The site on this bacterial HEPN domain-containing protein posed a mixed chemical problem: aromatic and aliphatic side chains lay among acids and bases on its helices, beside a polar loop. The starting design was a 92-residue minibinder that faced this surface with two helices.

Target sequence: MSFDWRDYIRLAEDLMRHNEEAYARTVISRAYYGVFCLSRNKAGFRNYKESNVHQKVIKHYQKSKNDNEQYVGKVLDDLRKERNDADYNEDKVINSQLAHRVLLKAIDLLKRLGTTL

Starting binder: GESEEDLRSEIERLRKIIRAMEKEKEDIEELIKNNIAKIERFYENGGGEEDEDERKELEQLMDNLKELNRMLKAVEEQRAIIEELLEELEAQ

Co-folded model of the target and the binder:
């Protein structure tokens, strides 16, 4: 049975009950990675094993002629920037309010990819 | 009861997530290994610092390696948080 990448977003929802910064950073990182993997698989890059895969997936959606897919690419790019800050920008203040906004955007992105939690 | 079934379901879900994060870690480690091999081959071929294209390629490989190590650290820290949550649930 294959892993359901939506479980990362369900995990992020559960982690929102915690107020500590480490949890907020984890929410952002796991919510992004969940929607990224779904987007990657839908774009046909499931087996693409190179370090630039995030950029490749985002670029694929941004270059699409479909307005909804262009929006997916835009949101993925924004969420990736939040993930980069959450994962290694120790100087940025990251709180539950920001984590919640990222989580809501990830849930919206699920709907645009044709699925829900 | 229903409460016990809910707890068991949550434990199973966290275990699946932890296994997926271990695979994510392994994938990153493989990318790190491949990146290092590319750097080593670059130096074995004489490492042309005078050739700007070769210098830019090396800089890209070094930047990639730095990013991969940061990704690995982040995944490990996040898995540790989730493992702590799992331990708390298993103690109930």
């Amino acid at each position: 049975m294959s892993f359901d990448w939506r479980d990362y977003i369900r995990l992020a929802e559960d982690l929102m009950r915690h107020n500590e910064e480490a949890y907020a950073r984890t929410v952002i990182s796991r919510a992004y990675y969940g929607v990224f993997c779904l987007s990657r698989n839908k774009a046909g890059f499931r087996n693409y094993k190179e370090s630039n895969v995030h950029q490749k997936v985002i670029k694929h959606y941004q270059k699409s002629k479909n307005d909804n897919e262009q929006y997916v690419g835009k949101v993925l790019d924004d969420l990736r920037k939040e993930r980069n800050d959450a994962d290694y920008n120790e100087d940025k203040v990251i709180n539950s309010q920001l984590a919640h906004r990222v989580l809501l955007k990830a849930i919206d992105l699920l709907k645009r990819l044709g699925t829900t939690l | 009861g229903e409460s016990e079934e809910d707890l068991r379901s949550e434990i199973e879900r966290l275990r699946k997530i932890i296994r997926a994060m271990e695979k994510e870690k392994e994938d990153i480690e493989e990318l790190i290994k491949n990146n290092i091999a590319k750097i080593e081959r670059f130096y074995e071929n004489g490492g042309g610092e005078e050739d700007e294209d070769e210098r830019k390629e090396l800089e890209q490989l070094m930047d990639n390696l730095k990013e991969l190590n940061r990704m690995l650290k982040a995944v490990e820290e996040q898995r540790a948080i989730i493992e702590e949550l799992l331990e708390e649930l298993e103690a109930q």

All structures and changes in binding described here were computed, not measured. Each candidate was made by editing the best binder so far, called the template, and was compared with it. Edits were carried forward only where stated.

## Candidate 1

With Leu31→Met + Arg70→Leu, the binder was predicted to bind about as tightly as the template. Position 31, on helix 1, shifted from target Glu50 to Lys49, while position 70, on helix 2, stayed against target Tyr88.

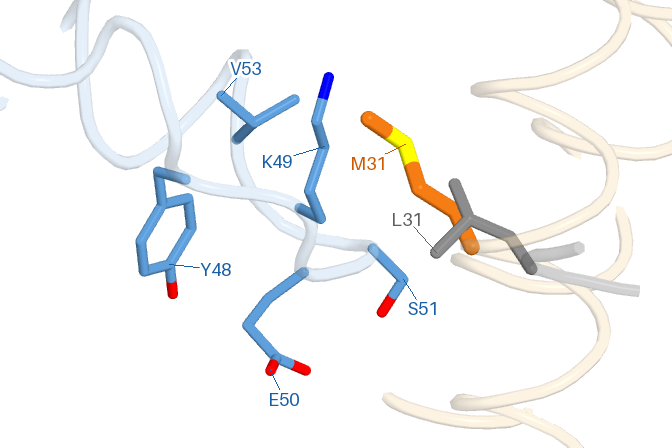
Leu31→Met near target Lys49, Glu50 and Ser51, with the old side chain gray, the new one orange and target residues blue. Here and below, any dashes link polar atoms that lie close in one sampled model; a bond that most other predictions lack is treated as absent in the text.

## Candidate 2

With Leu68→Trp in place, the binder was predicted to underperform the template. This helix 2 leucine had only grazed target Ser51. Tryptophan leaned against it, but binder Leu31 lost target Glu50, suggesting that the bulky ring disturbed the fit along the loop.

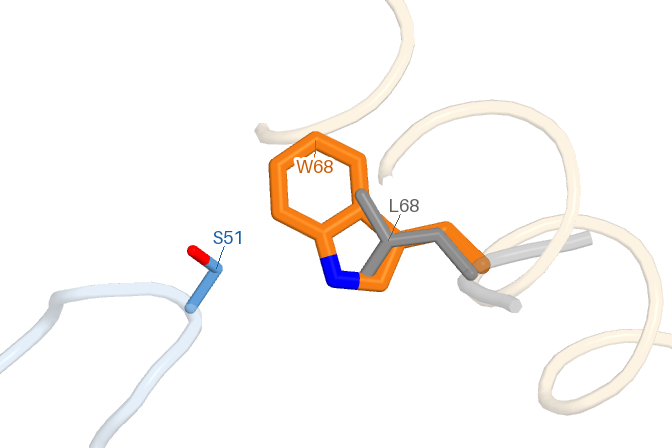
Leu68→Trp beside target Ser51.

## Candidate 3

With Ile17→Gln, the binder was expected to bind far less tightly. On helix 1, isoleucine had nestled among target Phe3, Asp7, Tyr8 and Leu11. Glutamine kept Leu11 and hydrogen-bonded to the Asp7 backbone, but lost both aromatic rings. A polar amide probably suited this largely hydrophobic patch poorly.

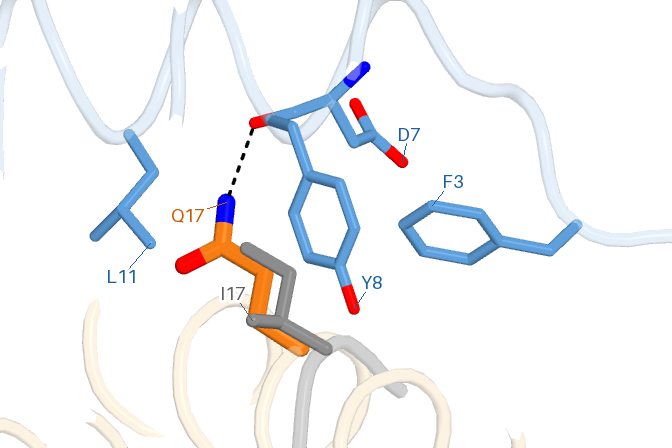
Ile17→Gln among target Phe3, Asp7, Tyr8 and Leu11.

## Candidate 4

The Glu24→Lys edit hurt predicted binding severely. This helix 1 glutamate had formed a salt bridge with target Arg30 and rested against Tyr33. The candidate could not be placed reliably, so repulsion between lysine and Arg30 was only a plausible explanation.

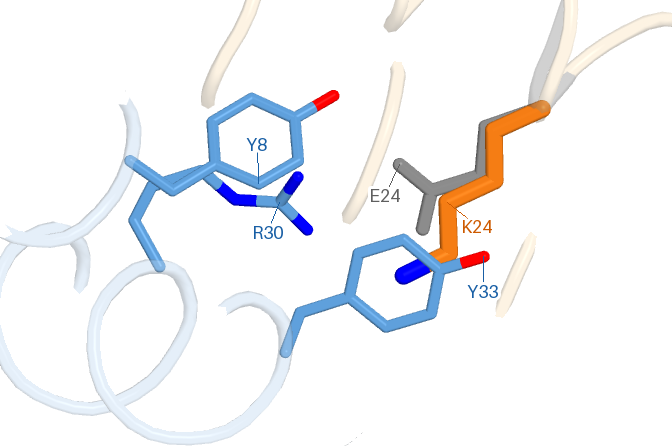
Glu24→Lys laid onto the template's pose, near target Tyr8, Arg30 and Tyr33.

## Candidate 5

With Leu85→His, the modelled binder appeared to hold the target about as tightly. This helix 2 position gave up target Tyr23 for contact with Leu15 and Arg17 and a hydrogen bond to His18, apparently an even trade.

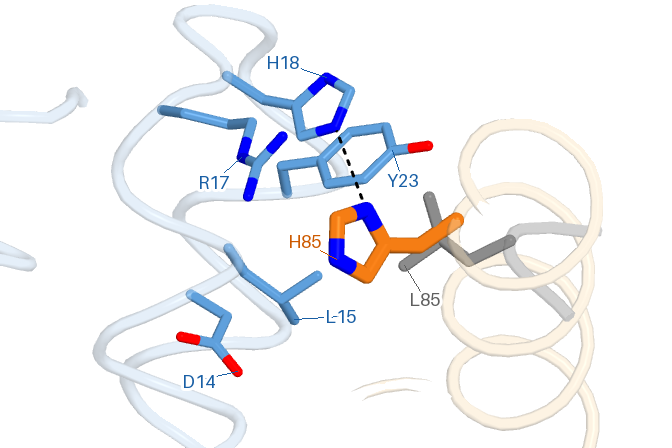
Leu85→His near target Leu15, Arg17, His18 and Tyr23.

## Candidate 6

With Leu14→Ile + Leu31→Val in place, the binder was predicted to roughly match the template. Position 14, on helix 1, remained at the fringe of target Leu11, while position 31 moved from target Glu50 to Ser51.

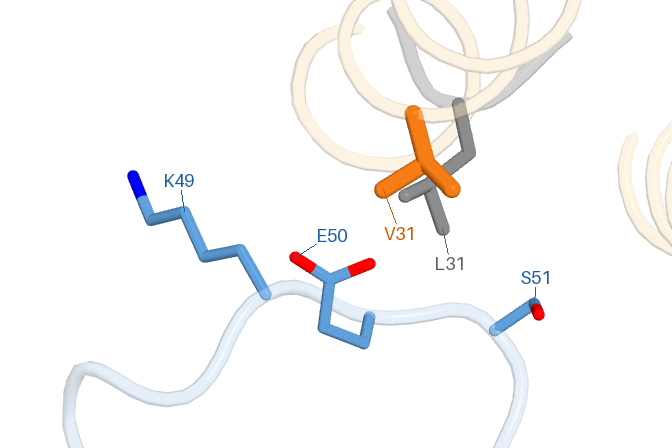
Leu31→Val beside target Lys49, Glu50 and Ser51.

## Candidate 7

With Ala74→Thr + Val75→Ile, the binder was expected to bind less tightly. On helix 2, position 74 still met target Asp87, and position 75 still just brushed target Arg30. The contacts did not explain the loss.

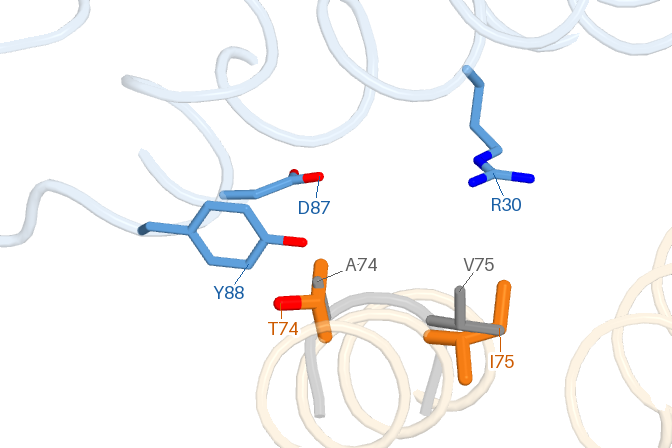
Ala74→Thr + Val75→Ile near target Arg30, Asp87 and Tyr88.

## Candidate 8

The Met21→Arg + Leu85→Glu edits sharply weakened predicted binding. Methionine, on helix 1, had lain against target Tyr8 and Arg30, and leucine against target Tyr23. No dependable arrangement of the new complex emerged. Putting charges at these nonpolar positions was probably costly, though neither edit was tested alone.

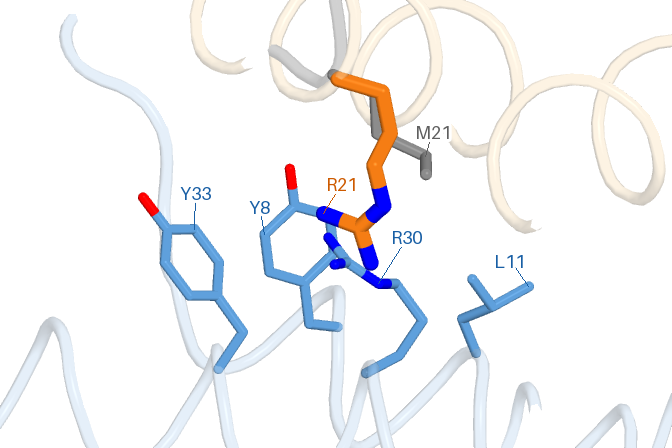
Met21→Arg laid onto the template's pose, near target Tyr8, Leu11 and Arg30.

## Candidate 9

With Ala20→Ile + Glu24→Asn, the binder was predicted to hold the target far less tightly. The small helix 1 alanine had sat against target Phe3, and glutamate had paired with target Arg30. The new placement was uncertain; crowding, loss of the charge, or both could have been responsible.

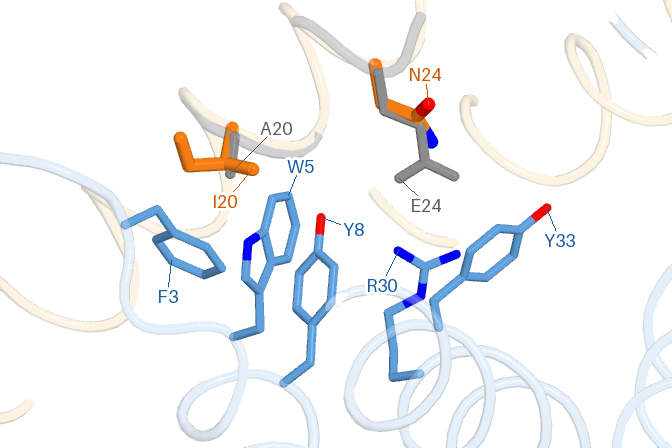
Ala20→Ile + Glu24→Asn near target Phe3, Tyr8, Arg30 and Tyr33.

## Candidate 10

With Ala74→Arg + Leu85→Val in place, predicted binding fell below the template's. Where alanine had simply touched target Asp87, arginine added a salt bridge and a backbone hydrogen bond, and reached Tyr88. Valine, however, scarcely reached target Tyr23, which leucine had covered. Either that loss or the bulk at position 74 may have outweighed the gains.

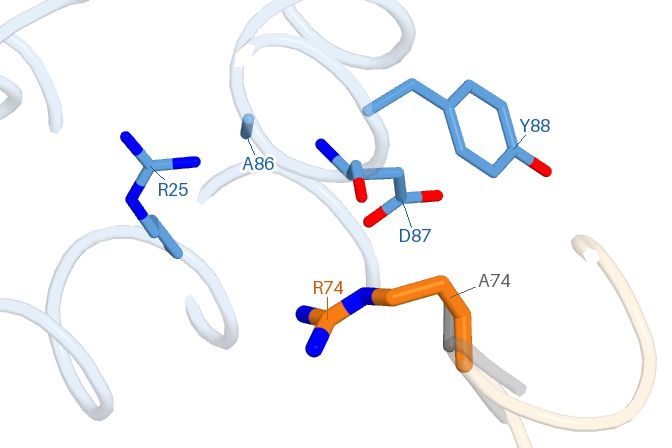
Ala74→Arg beside target Asp87 and Tyr88.

## Candidate 11

With Glu10→Val + Glu24→Tyr, the binder was expected to bind less tightly. On helix 1, valine replaced a like-charge encounter with target Asp14 by simple contact. Tyrosine forfeited the salt bridge to target Arg30 and only skimmed Tyr33, which probably cost more than that relief returned.

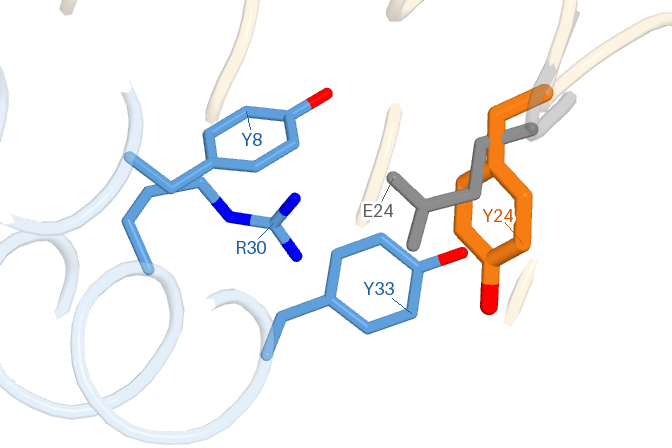
Glu24→Tyr near target Tyr8, Arg30 and Tyr33.

## Candidate 12

The Lys16→Arg + Glu24→Asn edits hurt predicted binding. Position 16, on helix 1, went from grazing target Phe3 to a salt bridge with Asp7. Asparagine hydrogen-bonded to target Arg30 and Tyr33, but these bonds apparently could not replace glutamate's charge pairing.

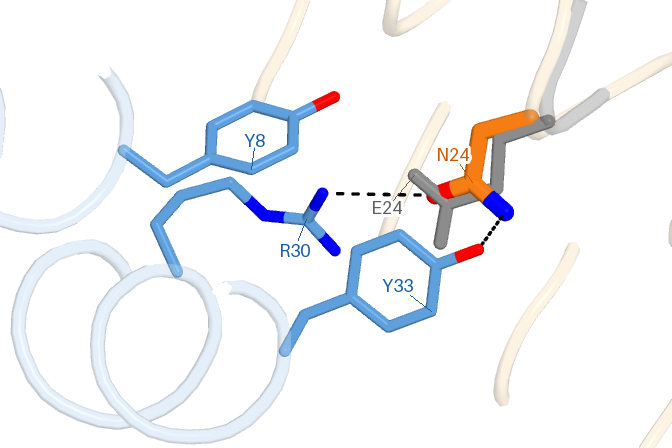
Glu24→Asn near target Tyr8, Arg30 and Tyr33.

## Candidate 13

With Asn35→Asp, the modelled binder appeared to bind the target more tightly. This helix 1 asparagine had lacked a lasting partner. Aspartate hydrogen-bonded to target Ser51, which binder Leu31 now also touched. A carboxylate is a strong hydrogen-bond acceptor and may have secured the helix against the loop. This candidate became the template.

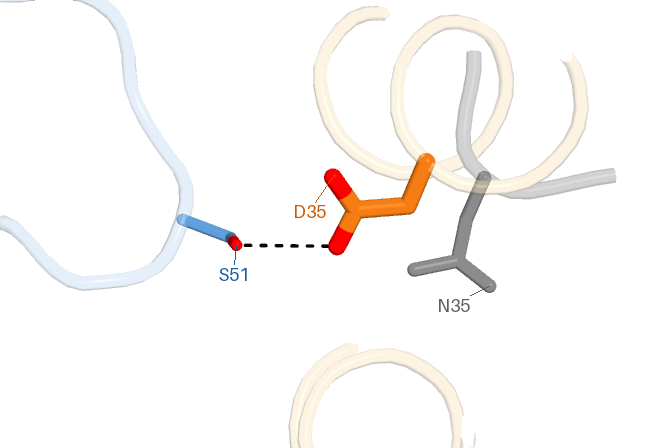
Asn35→Asp beside target Ser51.

## Candidate 14

With Met71→Leu + Val75→Tyr in place, the binder was predicted to fall far short of the template. On helix 2, position 71 kept target Tyr88, but tyrosine found no consistent partner where valine had brushed target Arg30. Binder Leu68 and Leu85 lost target Ser51 and Tyr23, respectively, suggesting that the helix sat differently.

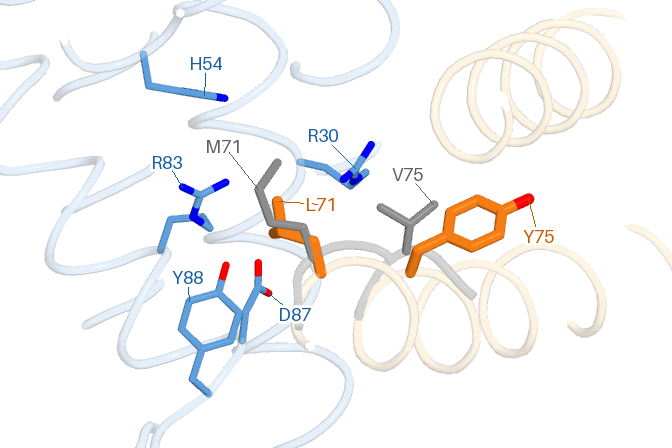
Met71→Leu + Val75→Tyr near target Arg30, His54 and Tyr88.

## Candidate 15

With Leu31→Met, the binder was expected to bind about as tightly. Methionine lay against target Glu50 and Ser51 as leucine had, so either nonpolar chain seemed to serve.

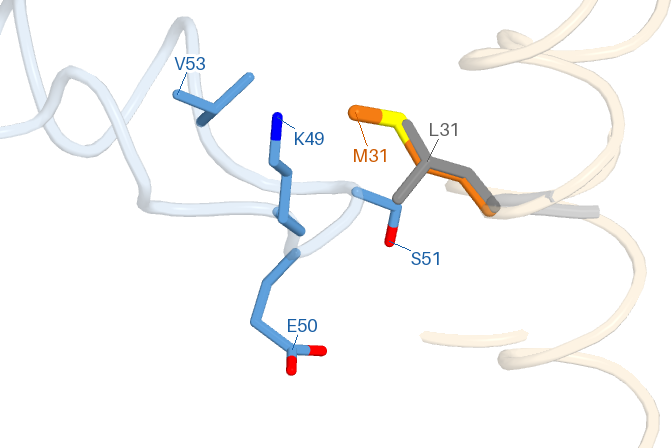
Leu31→Met beside target Lys49, Glu50 and Ser51.

## Candidate 16

The Arg13→Phe + Ile81→Leu edits helped predicted binding. On helix 1, arginine had touched target Asp7 and paired with Asp14, but stood near the positive Arg10. Phenylalanine instead lay across target Asp7, Arg10 and Leu11, plausibly exchanging repulsion for nonpolar contact. Position 81, on helix 2, kept target Ala22 and Tyr23. Binder Lys16 also gained a salt bridge to target Asp7, and binder Glu24 a hydrogen bond to target Tyr8. Neither edit could be credited alone, and both entered the template.

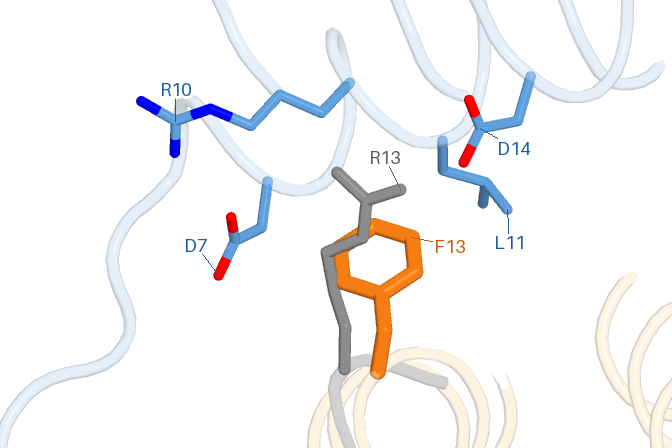
Arg13→Phe among target Asp7, Arg10, Leu11 and Asp14.

## Candidate 17

With Glu67→Arg + Gln78→Arg, the binder was predicted to hold the target less tightly. On helix 2, position 67 gave up its salt bridge to target Arg83 and contact with Tyr88 for a hydrogen bond to the Ser51 backbone. Position 78 exchanged hydrogen bonds to target Ser29, Arg30 and Asp87 for one to Thr26 and a salt bridge with Asp87. Binder Asp35 also lost target Ser51. The earlier polar network apparently fitted better.

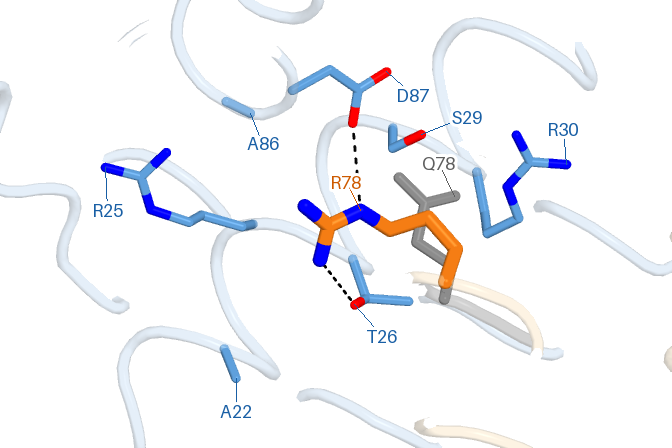
Gln78→Arg among target Thr26, Ser29, Arg30 and Asp87.

## Candidate 18

With Gln60→Glu + Arg70→Leu in place, predicted binding roughly matched the template's. Position 60, on helix 2, had no regular partner before or after. Leucine met target Tyr88 as arginine had, suggesting that this contact needed no charge.

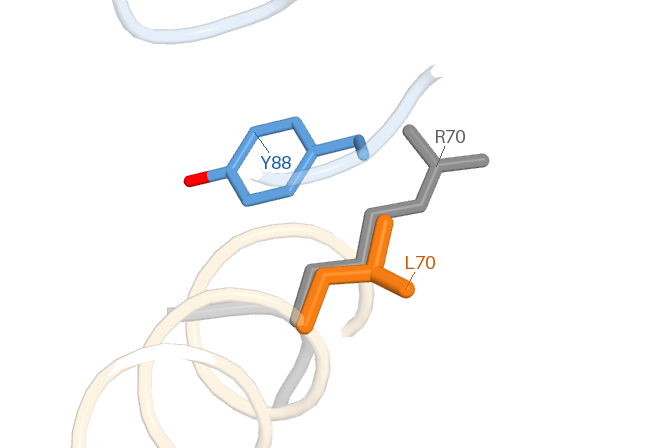
Arg70→Leu beside target Tyr88.

## What the predictions favored

The best design was candidate 16, carrying Arg13→Phe + Asn35→Asp + Ile81→Leu. It was predicted to bind far better than the start, with a confidently modelled interface.

Final binder: GESEEDLRSEIEFLRKIIRAMEKEKEDIEELIKNDIAKIERFYENGGGEEDEDERKELEQLMDNLKELNRMLKAVEEQRALIEELLEELEAQ

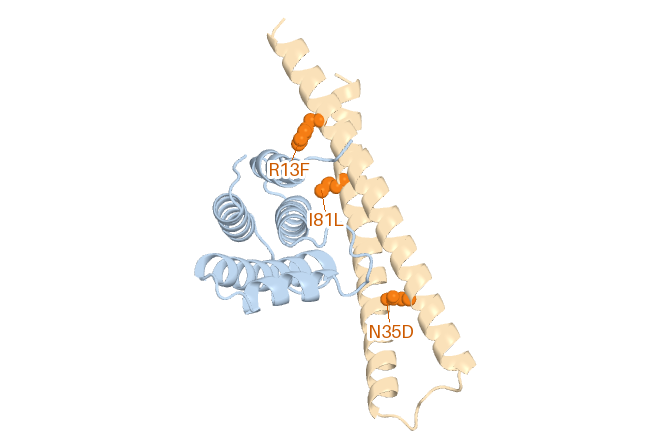
The final complex, with the target pale blue, the binder pale orange and the side chains that differ from the start as orange spheres.

On binder helix 1, the predictions favored hydrophobic Ile17 against target Phe3, Tyr8 and Leu11, an acid at 24 facing target Arg30, and aspartate at 35 bonding to target Ser51. Evidence from paired edits also supported phenylalanine at 13, small Ala20 and nonpolar Met21.

On helix 2, again from paired edits, they favored acidic Glu67 opposite target Arg83, small Ala74 against target Asp87, neutral, hydrogen-bonding Gln78, and leucine at 81 against target Ala22 and Tyr23. Binder positions 31 and 70 tolerated the nonpolar replacements tried, and 85 accepted histidine.

The predictions argued against a polar residue at 17, losing the acid at 24, and tryptophan at 68. Less certainly, they disfavored arginine at 21, 67 or 78 and extra bulk at 20, 74 or 75.